# Fitting a Minibinder to a Bacterial ATPase

The binder covers a patch of an ATPase from Pseudomonadota where strands meet helices, and where aromatic side chains lie among glycines and polar groups. The binder itself is a miniprotein of 73 residues.

Target sequence: MDKYGVVSAADTVRFERLLPGPIERVWAFITESDKRAKWLAAGPMELRMGGGVELTFRNSTVSPIPESIPDKYKQHEDGVGFAAVITRCEPPRLLSHTWGGTDGAASEVTYELAPDGDKVLLVLTHRRLSGRAVMLSISGGWHTHLDILATLLNDEAPPPFWSTFGRLESEYERRFPRA

Starting binder: SSASVRYRDGILTFRYESDDGRVYILTADLSGDRREALDNLFMRFYVLAISGKIEMTFSEEDRMVEEELRRHQ

This is the structural model for those sequences.
């Protein structure tokens, strides 16, 4: 199975991964804060249409901001995490939520799980991506996070995040069509 | 859009201005644990980039940071 994401529409990337089962375990690693924190981000999910989501990525800390920075600059410094909203939820097979915000301009990720023997097929689709740079960063990010998820589910050591992400972002730059 | 990196008095500052005039400032205090401070700055950049708020790749940002730090050592 090819682990690389593909551009499936102009604003959309799609990943497929075959993961150890059972499906309820994979679902828990997507929906439960403690488990999701090990590969993606901590935070509560209210598992219903319109439910709130908070995602906090690990190693995000507030760095000192120079006292002379105008308040308008401070209001744009939001690199710790983001709020989102559930748009579809059909446990244990389908979850969709917004990404990077709660309004209609936010992108949207969908996780679909299907049993495949003693394994689970995950199809991850991220749509409404705003441009090529974001599609590259999102694809490098999902590829790295999904690799970490797979290592956790297989009781293997995860790869180092930043070097893996950097290499994969460059790979996607080569793979994705240019405008 | 525009981006710049400046290292001064132990503080690394990354600044990005989007085409619509939004500005994002990320700082790292490198006077202490340099690796931890840079990891935190890169994590904050990462979240902004994957959220679509910064239209710039991580490779570009990393290259700018490396060049600025090299100029001061």
């Amino acid at each position: 199975m090819d682990k690389y994401g593909v551009v499936s529409a102009a604003d959309t990337v799609r990943f497929e991964r075959l993961l150890p089962g059972p499906i309820e375990r994979v679902w828990a690693f997507i929906t439960e804060s403690d488990k999701r924190a090990k590969w993606l981000a901590a935070g509560p999910m209210e598992l219903r249409m319109g439910g709130g989501v908070e995602l906090t990525f690990r190693n995000s800390t507030v760095s000192p901001i120079p006292e002379s920075i105008p308040d308008k600059y401070k209001q744009h410094e939001d690199g710790v995490g983001f709020a989102a909203v559930i748009t579809r939820c059909e446990p244990p097979r389908l979850l969709s939520h917004t990404w990077g915000g709660t309004d209609g301009a936010a992108s949207e990720v969908t996780y679909e799980l299907a049993p495949d023997g003693d394994k689970v097929l995950l199809v991850l689709t991220h749509r409404r991506l705003s441009g090529r740079a974001v599609m590259l960063s999102i694809s490098g990010g999902w590829h790295t996070h999904l690799d970490i998820l797979a290592t956790l589910l297989n009781d293997e050591a995860p790869p180092p995040f930043w070097s893996t992400f950097g290499r994969l972002e460059s790979e996607y730059e080569r793979r994705f069509p240019r405008a | 859009s525009s981006a710049s990196v400046r290292y001064r008095d132990g503080i690394l500052t990354f600044r990005y201005e989007s085409d619509d005039g939004r500005v994002y400032i990320l700082t790292a205090d490198l006077s202490g644990d340099r690796r931890e401070a840079l990891d935190n700055l890169f994590m904050r950049f990462y979240v902004l980039a994957i959220s679509g708020k910064i239209e710039m790749t991580f490779s570009e940002e990393d290259r700018m940071v490396e060049e600025e730090l090299r100029r001061h050592q």

Every structure and verdict here reflects how a structure prediction model sees the interface, and none comes from an experiment. Each mutant is built from, and compared with, the best binder so far, called the working design. Mutations are always in the binder.

## The first and second helices

Problem: V47, in the binder's first helix, rests against target F57, G79, V80 and G81. What does V47L do?

Solution: The predicted effect is strongly negative, so valine stays. Leucine touches F57 and V80 but neither glycine, while binder N40 loses target T61 and binder I50 loses target F57. The longer side chain probably nudges the helix out of place.

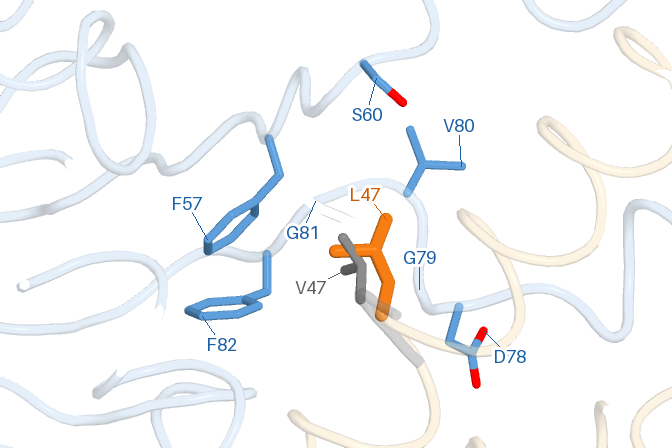
V47L beside target F57, G79, V80 and G81, with the old side chain gray, the new one orange and the target blue. Throughout, dashed lines are the polar contacts of just the one model drawn; the description keeps to bonds found in a majority of the models.

Problem: In the second helix, binder F58 lies against target W162 and F165, and its backbone hydrogen-bonds to E169. How does F58V fare?

Solution: It comes out ahead in the prediction and becomes the working design. Valine gives up W162, keeps F165 and E169, and adds a backbone hydrogen bond to target S137; binder N40 stops packing against target T61. A smaller side chain may let the backbone settle closer.

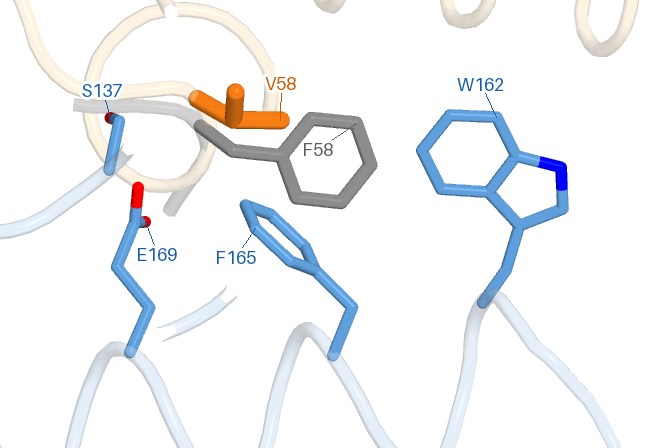
F58V with target S137, W162, F165 and E169.

Problem: Binder N40, in the first helix, now only grazes target N59 and T61. What follows from lengthening it with N40Q?

Solution: The predicted effect is about neutral, and asparagine is retained. Glutamine finds no lasting partner, which suggests that those glancing contacts contribute little.

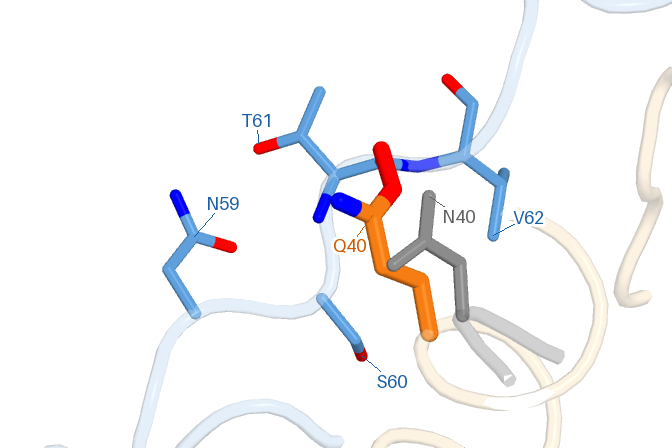
N40Q near target N59, S60, T61 and V62.

## The third strand and the first helix

Problem: Binder I25, on the third strand, touches target I69, while binder R35, in the first helix, has no stable contact. What do you expect from I25T+R35E?

Solution: The predicted effect is positive, and both mutations are carried forward. The binder shifts on the target, yet neither new residue holds a contact. The contacts do not explain the gain, and neither mutation can be credited alone.

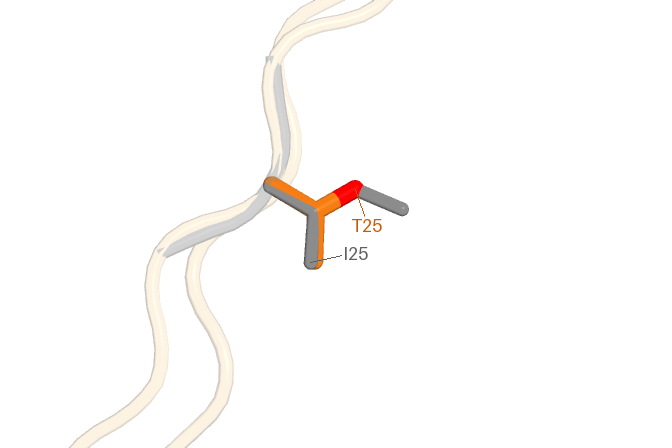
I25T, with the old binder laid onto the new pose and no target residue near enough to draw.

Problem: In the first helix, binder D39 hydrogen-bonds to target S60 and sits near the like-charged E67. Binder I50 nestles among target F57, W99, S137 and I138, with a backbone hydrogen bond to W99. Where does D39E+I50K land?

Solution: Far behind in the prediction, and it is dropped. The model cannot place the binder with confidence. Burying lysine's charge among nonpolar groups is a plausible cause, although D39E may share the blame.

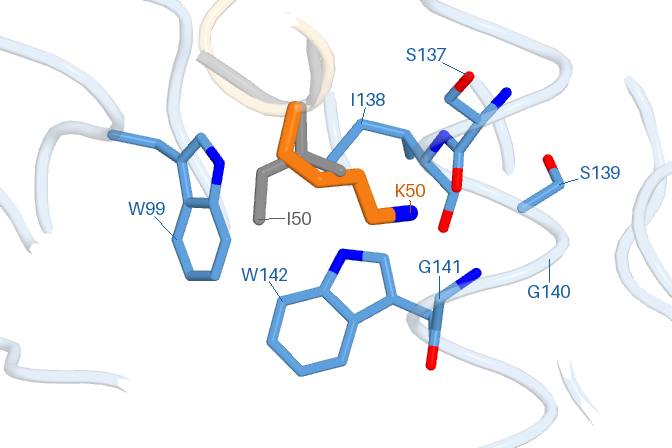
I50K laid onto the earlier design's pose, near target W99, S137 and I138.

## The helices against the aromatic patch

Problem: Binder V58 touches target F165, and its backbone bonds to S137 and E169. With the binder in its shifted pose, what does V58F do?

Solution: It comes out behind in the prediction, so valine remains. The ring regains target W162, but the bond to S137 disappears. This mirrors the earlier exchange and suggests that backbone fit matters more here than extra aromatic contact.

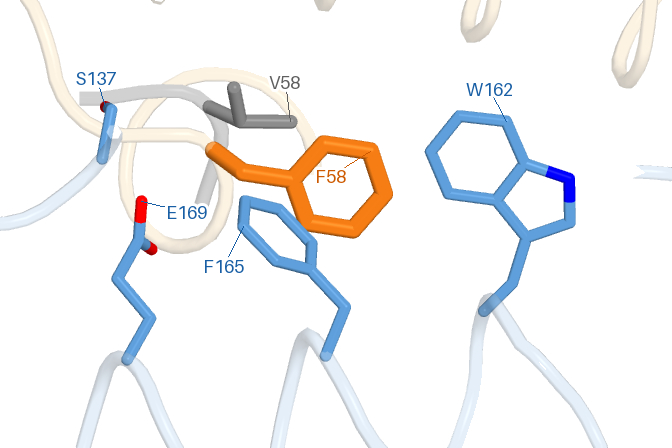
V58F among target S137, W162, F165 and E169.

Problem: Binder V47 meets target F57, V80 and G81. V47T keeps the shape but trades a methyl for a hydroxyl. What is the result?

Solution: The predicted effect is negative, and the mutant is set aside. Threonine keeps V80 and G81, but both it and binder I50 lose target F57. That ring seems to prefer a nonpolar neighbor.

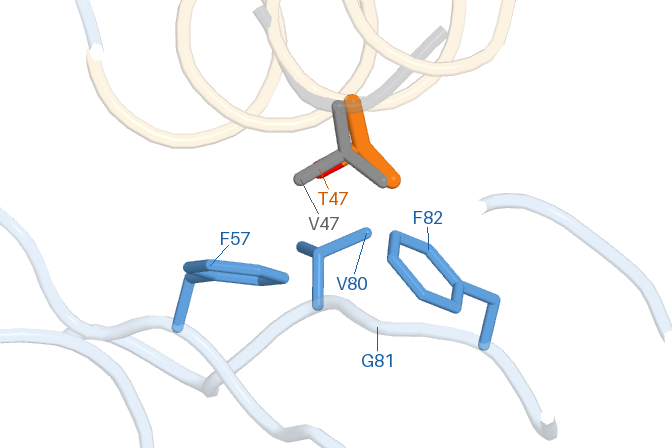
V47T facing target F57, V80, G81 and F82.

Problem: Binder V47 has those same partners, and binder E55, in the loop between the helices, hydrogen-bonds to target S130. How about V47N+E55Y?

Solution: This pair falls far behind in the prediction and is not kept. Asparagine holds V80 and G81 but misses F57, while tyrosine loses the hydrogen bond and merely brushes target S130 and A133. Either loss could matter, and the pair cannot separate them.

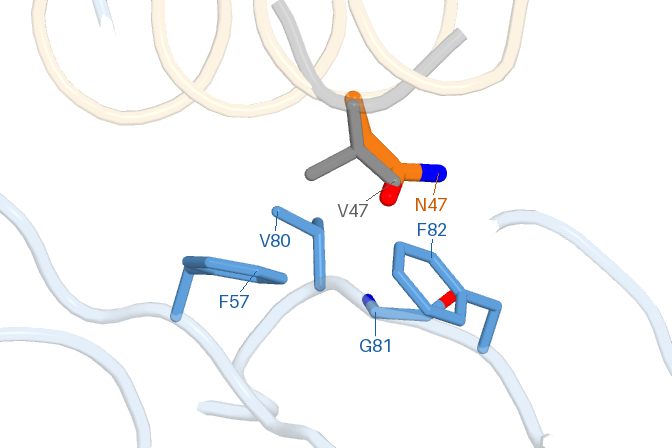
V47N alongside target F57, V80, G81 and F82.

Problem: Binder E35 has no regular partner. Binder Y46, in the first helix, presses against target N59, F161, W162 and F165 and hydrogen-bonds to H145. What happens with E35H+Y46R?

Solution: The predicted effect is sharply negative, leaving the working design unchanged. No reliable arrangement of the complex emerges. Replacing a ring with a flexible, charged chain in an aromatic cluster is the likelier cause, though E35H is not tested alone.

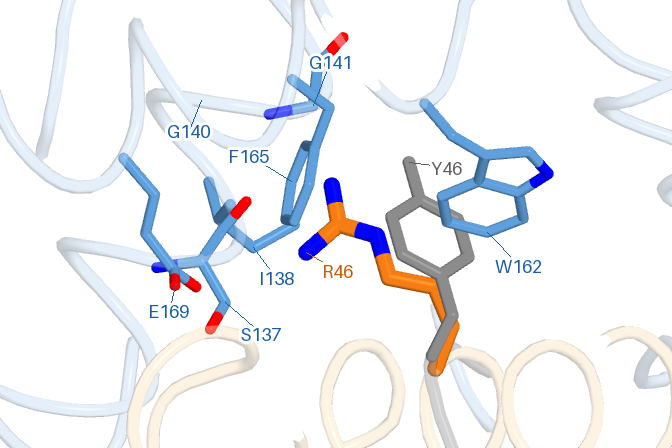
Y46R superposed on the earlier design's pose, near target G141, W162 and F165.

Problem: Binder M43, also in the first helix, touches target F57, N59 and W162, and binder I50 sits among target F57, W99, S137 and I138. How does M43E+I50A compare?

Solution: It trails by a wide margin in the prediction and is discarded. Glutamate keeps methionine's partners, adds target R58 and hydrogen-bonds to N59, while alanine retains only the backbone bond to W99. The new bonds probably cannot repay an emptied pocket, a partly buried charge, or both.

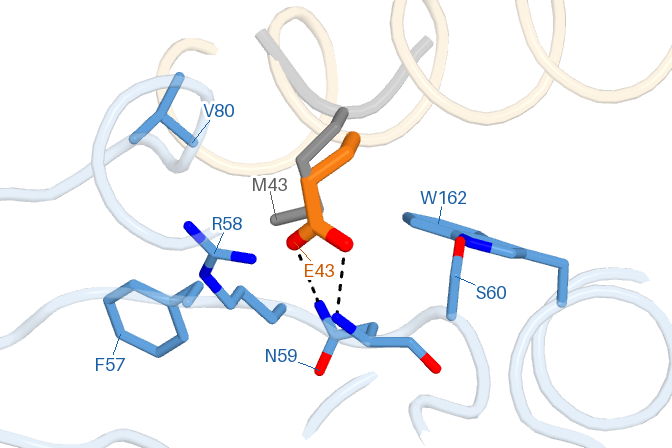
M43E with target F57, R58, N59 and W162.

Problem: Binder I50 still occupies the pocket formed by target F57, W99, S137 and I138. What does a larger nonpolar residue, I50W, bring?

Solution: A large negative predicted effect, so isoleucine stays. Tryptophan leaves S137 but reaches target L40, G141, W142 and H145 and hydrogen-bonds to the I138 backbone. Binder S51 gains target F82, while binder V47 loses target G81. The bulky ring may unseat the helix: more contacts need not mean a better fit.

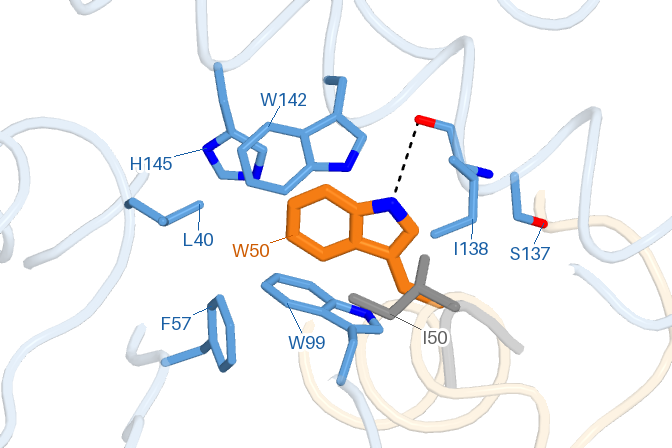
I50W amid target L40, F57, W99, I138, W142 and H145.

Problem: Binder V58 leans on target F165, with backbone bonds to S137 and E169. Which way does V58E go?

Solution: The mutant comes out behind in the prediction and is passed over. Glutamate keeps F165 and the E169 bond but, like phenylalanine, lacks the bond to S137. Its negative charge may also sit poorly near E169.

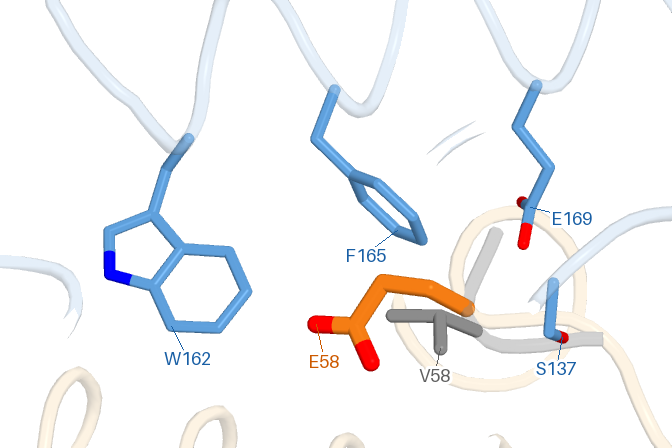
V58E next to target S137, F165 and E169.

Problem: Binder V47 lies against target F57, V80 and G81. What if it becomes aromatic, with V47W?

Solution: The prediction puts this mutant far behind, and valine is kept. The binder moves, and tryptophan contacts target F57, V62, V80 and H145. Binder M43 and I50 both lose F57, and I50 no longer packs against target W99. As with leucine, added bulk appears to pry the neighbors loose.

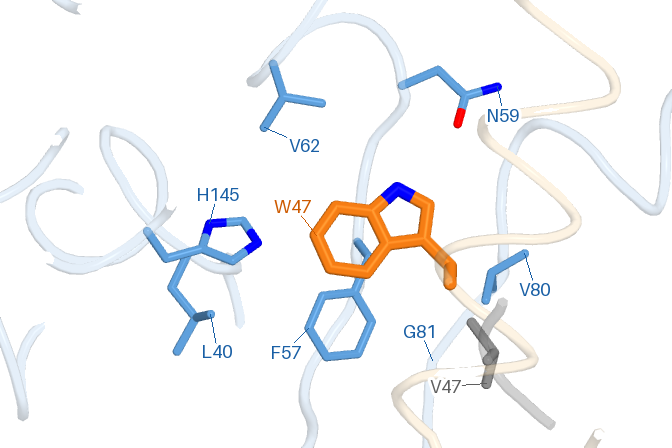
V47W with target F57, V62, V80 and H145.

## The first helix near target N59

Problem: Binder M43 spans target F57, N59 and W162. What is the effect of M43L?

Solution: The predicted effect is positive, and leucine joins the working design. It preserves those contacts and adds target R58 and V80. Its branched, less flexible side chain probably fills the space better, without the charge that glutamate brings.

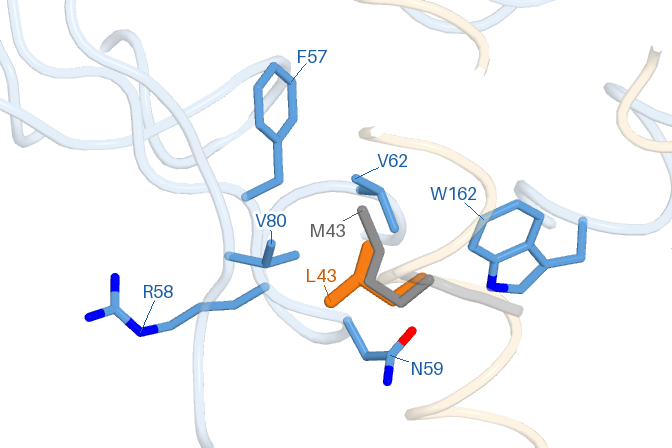
M43L among target F57, R58, N59, V80 and W162.

Problem: Binder D39 now just skims target N59. What does D39S change?

Solution: The mutant comes out roughly level in the prediction, so aspartate stays. Serine forms a hydrogen bond to N59, but at the rim such a bond may simply replace one to water.

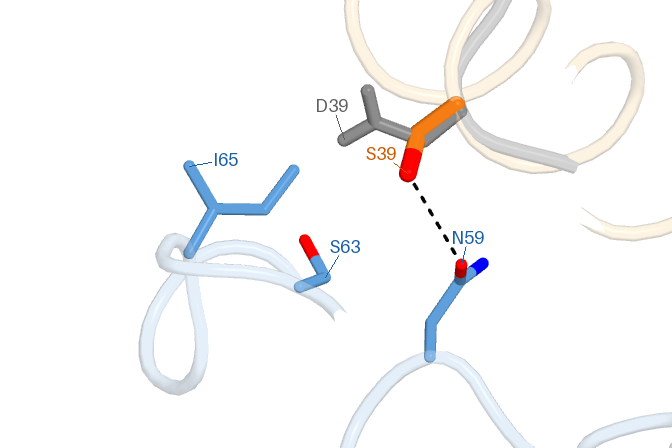
D39S near target N59, S63 and I65.

## The whole interface

The best design is the M43L mutant, which carries I25T+R35E+M43L+F58V relative to the start. It comes out far ahead of the starting binder in the prediction, with a confidently modelled interface.

Final binder: SSASVRYRDGILTFRYESDDGRVYTLTADLSGDREEALDNLFLRFYVLAISGKIEMTVSEEDRMVEEELRRHQ

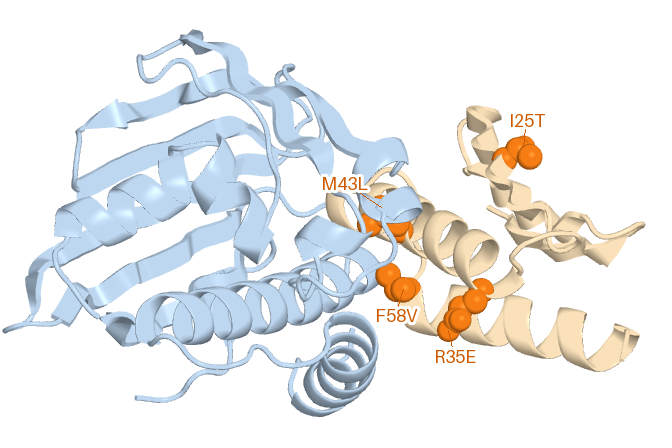
The final complex, with the target pale blue, the binder pale orange and side chains that differ from the start as orange spheres.

The predictions favor a snug, largely nonpolar face on the binder's first helix. Leucine suits position 43, between target F57 and W162. Tyrosine at 46 meets the target's aromatic cluster and bonds to H145. Position 47 wants a small nonpolar side chain, with valine beating both larger and more polar replacements. Isoleucine at 50 fits the pocket beside target W99.

Beyond that helix, the favored design keeps binder E55 bonded to target S130, and binder V58 and S59 bonded to target E169. Compact valine at 58 outperforms phenylalanine and glutamate, although its bond to target S137 is not seen in the final design and may not be the whole explanation.

The predictions argue against extra bulk at binder positions 47 and 50 and against polarity at 47. They also discourage charges at 43, 46 and 50, though that evidence comes only from paired mutations. The polar swaps tried at 39 and 40 on their own make little predicted difference.